# Mutations across a nanobody interface on a bacterial C_GCAxxG_C_C family protein

The target was a bacterial protein of the C_GCAxxG_C_C family, possibly a single domain of it. The binder was a nanobody (VHH) of 117 residues, numbered here sequentially along the chain. Structures and binding changes alike were computed by a model that scores predicted interfaces; nothing was measured.

Target sequence: MTDPELIERTRSLFLRDDNTYGCAEVALVALSECWSLPEWADSSAAMALNGGVAYSGGTCGAITGAAMAVGRLAEQRTTDHRQAKTIARTIIQGLMKEFADGYGSTDCRHLTGYDMTTDHEAFITSNIWRDVCMRQLEFAVDRLAPLGDPSVWEAEVARINALQPGAEE

Starting nanobody: QVQLQESGGGLVQAGGSLRLSCAASGSIIRFYEMGWYRQAPGKQRELVAVIFASRTDYADSVKGRFTISRDNAKNTVYLQMDSLRPEDTAVYYCNAERYAGGYEEYWGQGTQVTVSS

In silico complex, binder last:
């Protein structure tokens, strides 16, 4: 799937008029689909992660849904489970740093300006999610999608391994 | 505080091509939706193209003739304009916008594009 097709697919999942899929669900499905992972259409594992985990306004669903997808990719690509965990964690730490450095936060409440525990209906009716949250999804998906290419994956693993002194020791 | 500097405008004959550049400083364009807008004499400023991540969108009037792109390493956005027409004559403005706890929007000073028949 080309990068423009993936972004359009991500938008089609998220910008539905019925608001069926939340941000974490869309991130999980879009990345899983572009990487051809088994059962990629199943969003159920991410449904409670929407709204910064259960609408608490915590970690952005673009990050948590992406974390799930990367974990699945790492398990598929890596025979040693402990190494897969290190790879997946390191990749998502990088994404979270980019959110913090570039947007000033990883938290849904700060990125959107809404407290989901009290203002969820106002957030939905404002339609700001069609812009702000969509852009967070596009950012995360675009950032991570290249990992589906085995040569990109292998280069990223090599980079991560160079940062892990004493793993063999 | 994003600062945007356009370049590459000028006079060109109909059917010709131009490439506009927008160099950004003060922040990394990767975190912004970057766009080109234009304003012809006596008209309102109108959207020409936007880019965020791998998504690009174009005004119907330029689709197929103009291409927006970016180079994150150079922190620069481009507008390749092919098959130019006299109605493309306008001042072209670079725009950067995002929402990160609040709305942020920045504009360049603009570059003139004139297409002679």
């Amino acid at each position: 799937m080309t990068d423009p097709e993936l972004i359009e697919r991500t938008r089609s999942l998220f910008l539905r008029d019925d608001n069926t899929y939340g941000c974490a669900e869309v991130a999980l499905v879009a990345l899983s689909e572009c990487w051809s992972l088994p059962e990629w259409a199943d969003s159920s594992a991410a449904m409670a992660l929407n709204g910064g985990v259960a609408y608490s306004g915590g970690t952005c669903g673009a990050i948590t849904g992406a974390a799930m997808a990367v974990g699945r990719l790492a398990e598929q690509r890596t025979t040693d489970h402990r190494q897969a965990k290190t790879i997946a964690r390191t990749i998502i730490q990088g994404l979270m740093k980019e959110f913090a450095d570039g947007y000033g936060s990883t938290d849904c409440r700060h990125l959107t300006g809404y407290d989901m525990t009290t203002d969820h209906e106002a957030f939905i009716t404002s339609n700001i999610w069609r812009d702000v949250c969509m852009r967070q999804l596009e950012f995360a998906v675009d950032r991570l999608a290249p990992l589906g290419d085995p040569s990109v994956w292998e280069a990223e693993v090599a980079r991560i391994n160079a940062l892990q002194p004493g793993a063999e020791e | 505080q994003v600062q945007l500097q356009e370049s590459g405008g000028g006079l060109v004959q109909a059917g010709g091509s131009l490439r506009l550049s927008c160099a950004a400083s003060g922040s990394i364009i990767r975190f912004y939706e970057m766009g080109w807008y234009r304003q012809a004499p006596g008209k309102q400023r109108e959207l020409v193209a936007v880019i965020f991540a791998s998504r690009t969108d174009y005004a119907d009037s330029v689709k197929g003739r103009f291409t927006i792109s970016r180079d994150n390493a150079k922190n620069t956005v481009y507008l390749q304009m092919d098959s130019l027409r006299p109605e493309d004559t306008a001042v072209y403005y670079c725009n950067a916008e995002r929402y990160a706890g609040g709305y942020e929007e920045y504009w360049g000073q603009g570059t003139q594009v004139t297409v002679s028949s």

The site was helical and rich in charge. Its acids included E98, D131, E138 and D142, its bases R11, R135 and R143, while I7, Y103, L111, V132 and F139 offered apolar or aromatic surface. All three CDRs of the nanobody touched it. Each mutant below was compared with the baseline, the best design up to that point.

## CDR1 beside target E98 and R135

The first mutant was R30I+E33R. In the baseline, binder R30 formed a salt bridge with target E98 and packed against target F139, with target R143 close by as a like charge. Binder E33 packed against target R135 and paired with its charge. Predicted binding was weaker, and the baseline stayed. The model gave no reliable placement for either new side chain. A likely reason is charge: I30 could not pair with E98, and R33 would have faced another arginine.

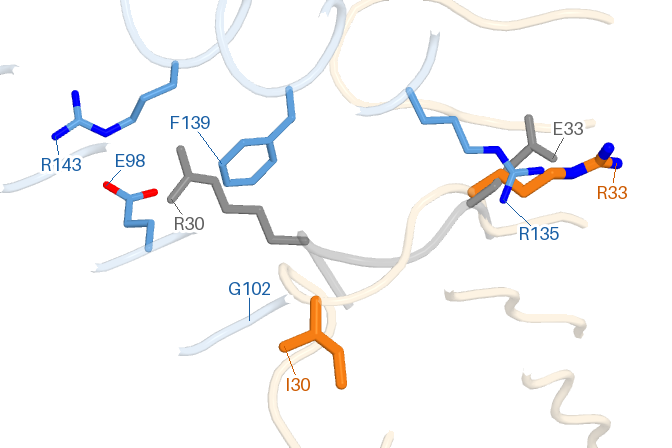
R30I+E33R laid onto the earlier design's pose, near target E98, R135, F139 and R143; old side chains are gray, new ones orange and target residues blue. Only one of the repeated predictions is pictured each time, with dashes for its possible hydrogen bonds; the text goes by what most predictions agree on, which may be fewer bonds.

## CDR2 along target R135, E138 and D142

The next mutant, F52L+S54V+G101K, changed two CDR2 residues and one in CDR3. Binder F52 packed on target R135 and E138, S54 touched target D3 and hydrogen-bonded to target D142, and G101 shared backbone hydrogen bonds with target H110 and L111. The mutations were predicted to weaken binding and were dropped. No trustworthy new contacts emerged. Valine cannot hydrogen-bond to D142 through its side chain, which may have contributed, but the three effects could not be separated.

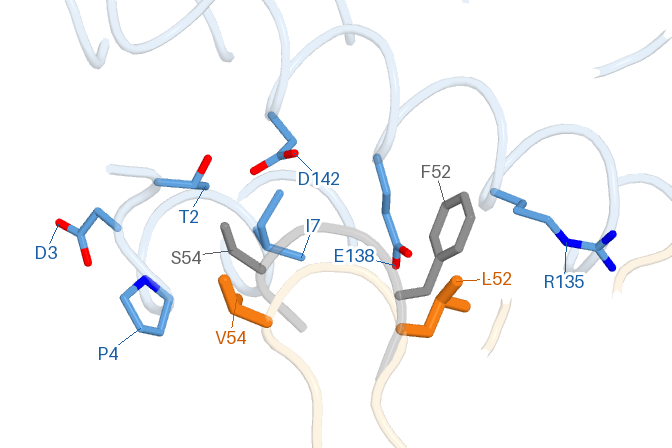
F52L and S54V, near target D3, R135, E138 and D142.

E33D+S54T made two conservative changes to the baseline, at the residue paired with target R135 and at the one bonded to target D142. Both kept their chemical character: aspartate is still an acid, and threonine still carries a hydroxyl. Even so, the model expected weaker binding, and the baseline was kept. The new contacts could not be read with confidence. Aspartate's shorter side chain may have reached R135 less well, though this remains a guess.

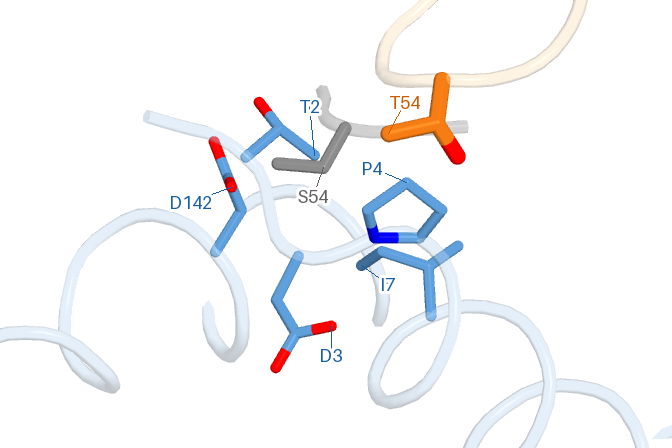
S54T, near target D3, I7 and D142.

F52L+A53I altered two neighbours. Binder F52 lay on target R135 and E138, and the small A53 packed against target E138 and D142. This mutant, too, had weaker predicted binding and was not carried forward. Its contacts were unresolved. Leucine lacks the aromatic face of phenylalanine, a plausible loss beside R135, but the added bulk of I53 could equally have mattered.

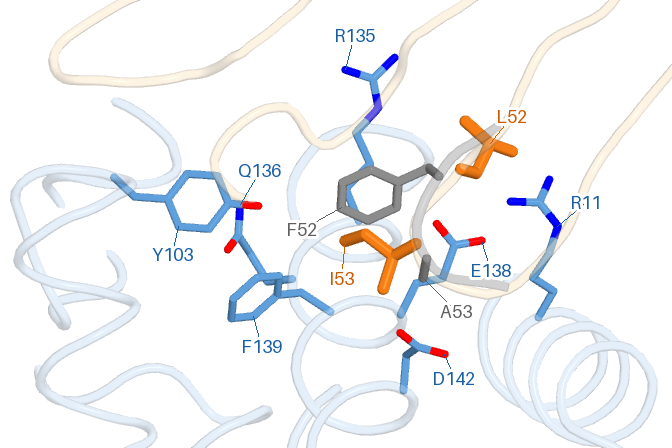
F52L+A53I laid onto the earlier design's pose, near target R135, E138, F139 and D142.

## Position 54 and the CDR3 contact with target G102

S54L+R98K paired a CDR2 mutation with one in CDR3. Binder S54 touched target D3 and hydrogen-bonded to target D142; the R98 side chain hydrogen-bonded to the backbone of target G102 and packed on target Y103. Predicted binding became much stronger, and the mutant became the baseline. L54 now packed on target D3, I7 and D142, while K98 kept both of arginine's contacts. Around them, binder Y99 gained target D131 and R135 but lost T112, A100 gained L111, and the E97 salt bridge with R135 disappeared. Leucine's fit against I7 was one possible reason, but this mutant alone could not assign the credit.

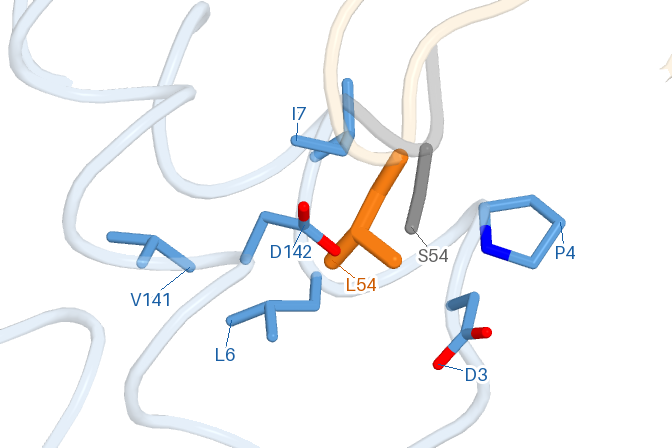
S54L, near target D3, I7 and D142.

## CDR1 and CDR3 around target Y103

F31K+R55E was built on that new baseline. Binder F31 packed on target E98, G102, Y103 and F139, and its backbone hydrogen-bonded to Y103. Binder R55 formed a salt bridge with target E138 and packed on it and on R11, despite like charges at R11 and R135. Binding was predicted to be much weaker, so the baseline was unchanged. Neither replacement had a dependable pose. E55 would have set an acid against E138, a probable source of repulsion, although K31 changed at the same time.

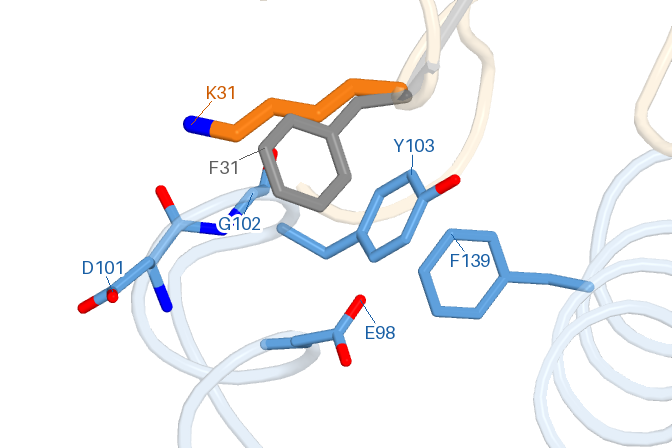
F31K laid onto the earlier design's pose, near target E98, G102, Y103 and F139.

F31M+K98I replaced the same phenylalanine and the lysine that bonded to the backbone of target G102 and packed on Y103. The model predicted a large loss of binding, and the mutant was set aside. Where the new side chains would settle was uncertain. Isoleucine has no side-chain group for the hydrogen bond to G102, which probably hurt, but the share due to M31 is unknown.

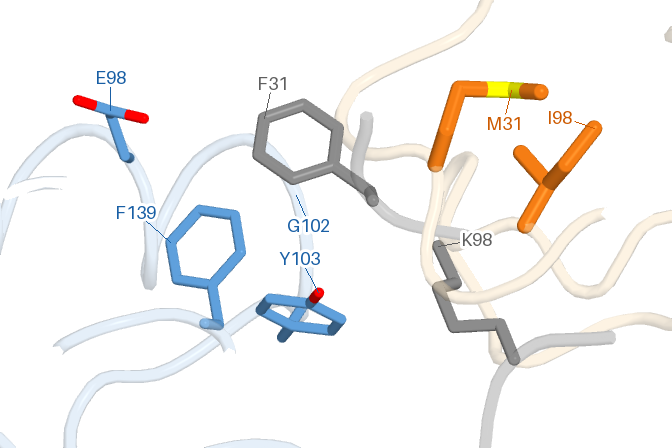
F31M+K98I laid onto the earlier design's pose, near target E98, G102, Y103 and F139.

K98R tested position 98 by itself, returning the starting arginine while L54 remained. Lysine and arginine are both positively charged, and both had been modelled with the same two contacts, to target G102 and Y103. Yet the single mutation was predicted to weaken binding greatly, and K98 stayed. The arginine's pose was not reliable here, and the contacts do not explain the gap. The result did suggest that lysine had supplied much of the earlier gain.

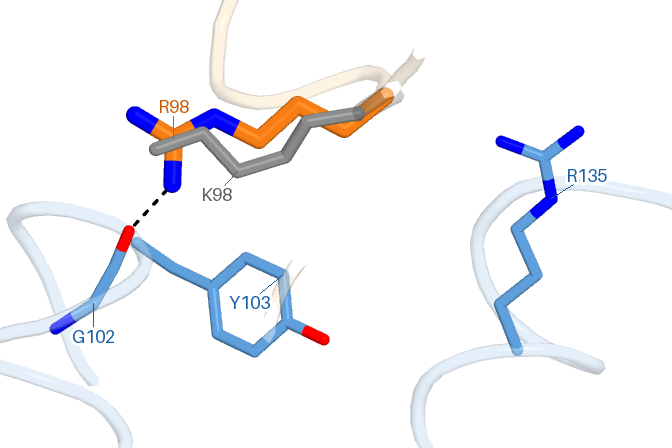
K98R, near target G102, Y103 and R135.

F31I+F52L+A100F changed all three loops. Binder F31 and F52 both packed on target F139, among other residues, and the small A100 lay against target Y103, L111 and Q136. Predicted binding was far weaker, and the baseline held. No firm contacts could be assigned. The mutant gave up two aromatic side chains and put a bulky one in place of alanine; crowding at position 100 is one plausible cause, not an isolated one.

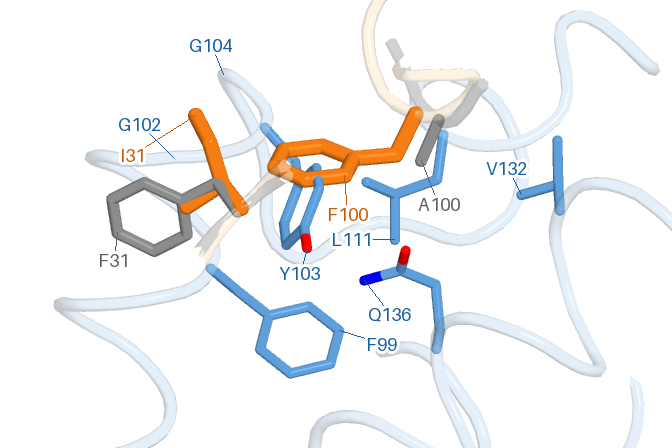
F31I and A100F laid onto the earlier design's pose, near target G102, Y103, L111 and Q136.

## The two ends of the site: target E98 and D142

R30I now stood alone. Binder R30 still held its salt bridge with target E98 and its packing on target F139, near R143. Its replacement was predicted to weaken binding strongly, and arginine was retained. I30 had no well-defined pose. An uncharged side chain cannot pair with E98, and that loss is the likeliest explanation.

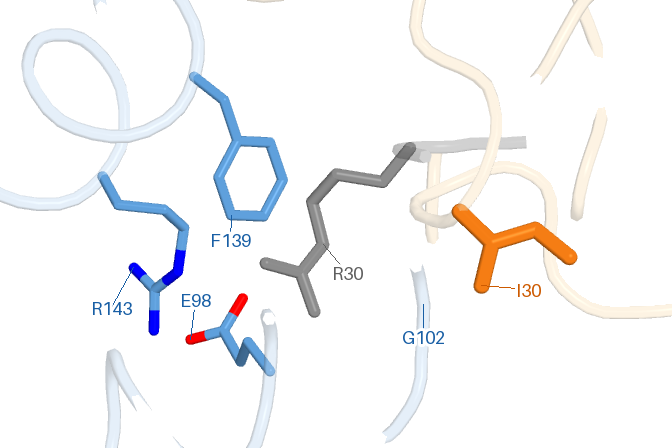
R30I laid onto the earlier design's pose, near target E98, F139 and R143.

L54S reversed one earlier mutation and left K98 in place. Binder L54 had packed on target D3, I7 and D142. Predicted binding was stronger, and serine was carried forward. S54 packed on target T2 and hydrogen-bonded to D142, although the binder's framework R70 lost its salt bridge with that same aspartate. Serine's polarity probably suited D142 better than leucine did. The gain from S54L+R98K therefore seemed not to have come from leucine.

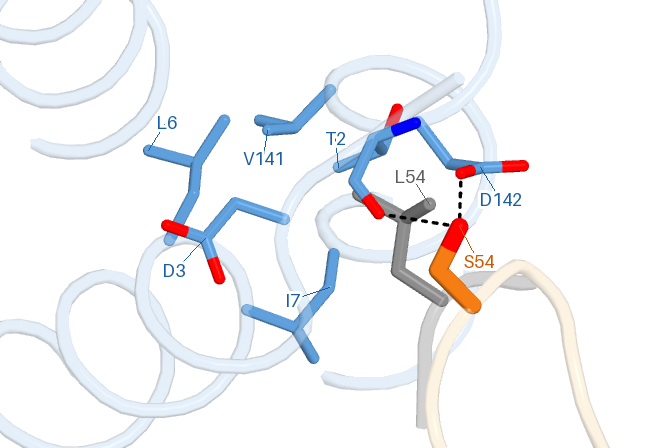
L54S, near target T2, D3, I7 and D142.

## CDR1 and CDR3 around target R135

I28L+E33Q+Y99I combined three mutations. Binder I28 had no steady target contact, E33 formed a salt bridge with target R135, and Y99 packed on target D131, V132 and R135. The model predicted stronger binding, and all three were kept. L28 still touched nothing steadily, Q33 packed on R135, and I99 packed on V132 and R135. The binder's E97 regained its salt bridge with R135. Neutral glutamine may have left R135 freer to pair with E97, but the individual contributions were not separated.

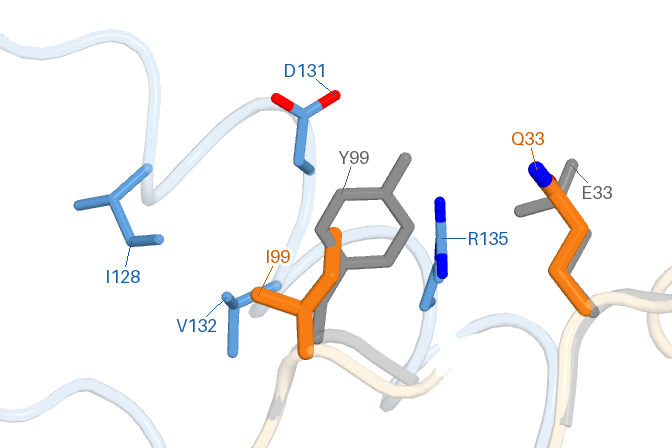
E33Q and Y99I, near target D131, V132 and R135.

## Aromatic, charged and backbone contacts near target Y103

F31W+K98D+G101S returned to the contacts near target Y103. Binder F31 packed there and on E98, G102 and F139, K98 bonded to the backbone of G102, and G101 shared a backbone hydrogen bond with target L111. Binding was predicted to be much weaker, and the baseline was kept. The new side chains could not be placed confidently. Aspartate is shorter than lysine and opposite in charge, so it was probably a poor substitute, though three mutations shared the result.

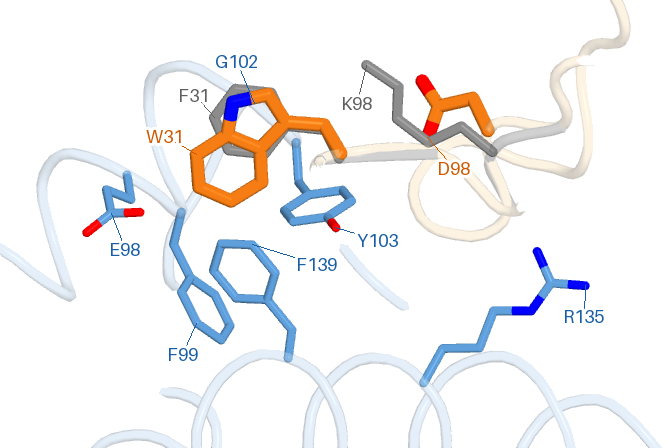
F31W+K98D laid onto the earlier design's pose, near target E98, G102, Y103 and F139.

## CDR2 and CDR3 between target V132 and D142

S54P+I99L affected the serine bonded to target D142 and the isoleucine packed on target V132 and R135. Predicted binding was weaker, and neither mutation was retained. P54 packed on target D3, I7 and D142, and L99 on D131, V132 and R135, while binder A53 lost its contact with E138. More packing thus did not bring stronger predicted binding. Proline's side chain cannot replace the hydrogen bond to D142, a likely but unisolated cost.

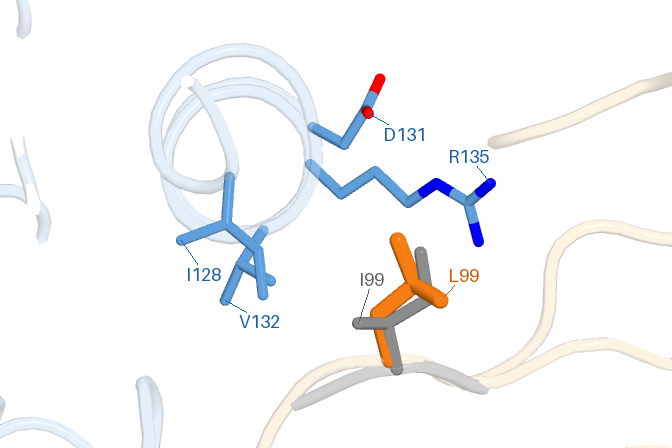
I99L, near target D131, V132 and R135.

F52M was a single mutation of the phenylalanine that packed on target R135, E138 and F139. It was predicted to weaken binding greatly, and F52 remained. M52 touched only R135, and the neighbouring S54 lost its hydrogen bond to D142. Methionine is apolar but not aromatic, and evidently did not reproduce phenylalanine's broader contact.

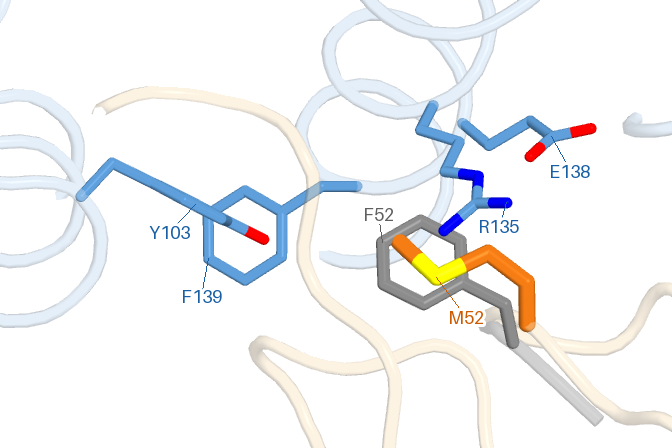
F52M, near target R135, E138 and F139.

## CDR1 between target E98 and F139

R30Y+F31Y placed two tyrosines side by side. Binder R30 paired with target E98 and packed on F139; F31 packed on E98, G102, Y103 and F139. The predicted loss of binding was again large, and the baseline stood. Neither tyrosine settled into a convincing pose. Y30 carries no positive charge for E98, in line with the result for R30I alone; the effect of Y31 remained unresolved.

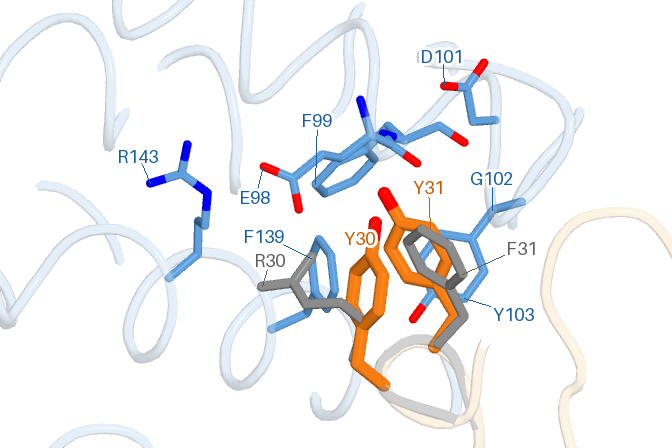
R30Y+F31Y laid onto the earlier design's pose, near target E98, Y103, F139 and R143.

The best design was therefore the baseline set by I28L+E33Q+Y99I. It differed from the starting nanobody by I28L, E33Q, R98K and Y99I, with S54 restored, and its predicted binding was much stronger than the start's.

Final nanobody: QVQLQESGGGLVQAGGSLRLSCAASGSLIRFYQMGWYRQAPGKQRELVAVIFASRTDYADSVKGRFTISRDNAKNTVYLQMDSLRPEDTAVYYCNAEKIAGGYEEYWGQGTQVTVSS

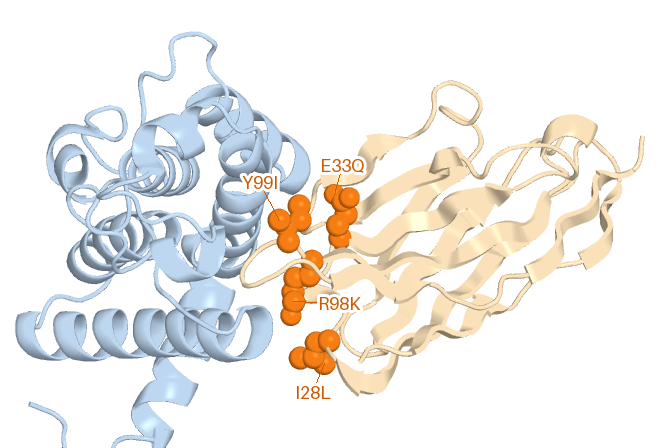
The whole final complex, with the target in pale blue, the binder in pale orange and the side chains that differ from the start as orange spheres.

## What this surface asks of a binder

The predictions favored a positive charge at position 30, facing target E98: losing it alone was costly. They favored lysine at 98, even over arginine, for a reason the contacts did not reveal. At 52 they favored phenylalanine across target R135, E138 and F139; methionine alone was much worse, and leucine appeared only in weaker combinations.

At 54, a small polar serine facing target D142 was preferred to leucine in a direct comparison. Threonine, valine and proline all belonged to weaker mutants, but never alone. Phenylalanine at 31 also looked valuable, since lysine, methionine, isoleucine, tryptophan and tyrosine each accompanied a large loss, always with other mutations.

Around target R135, glutamine at 33 and isoleucine at 99 arrived together in a stronger design, so their separate worth is unknown. The evidence is thinner still for R55, A53, A100 and G101, but it advises caution with an acid at 55, added bulk at 53 or 100, and any side chain at 101. Above all, the predictions favored keeping the matched charges and hydrogen bonds over simply adding apolar contact.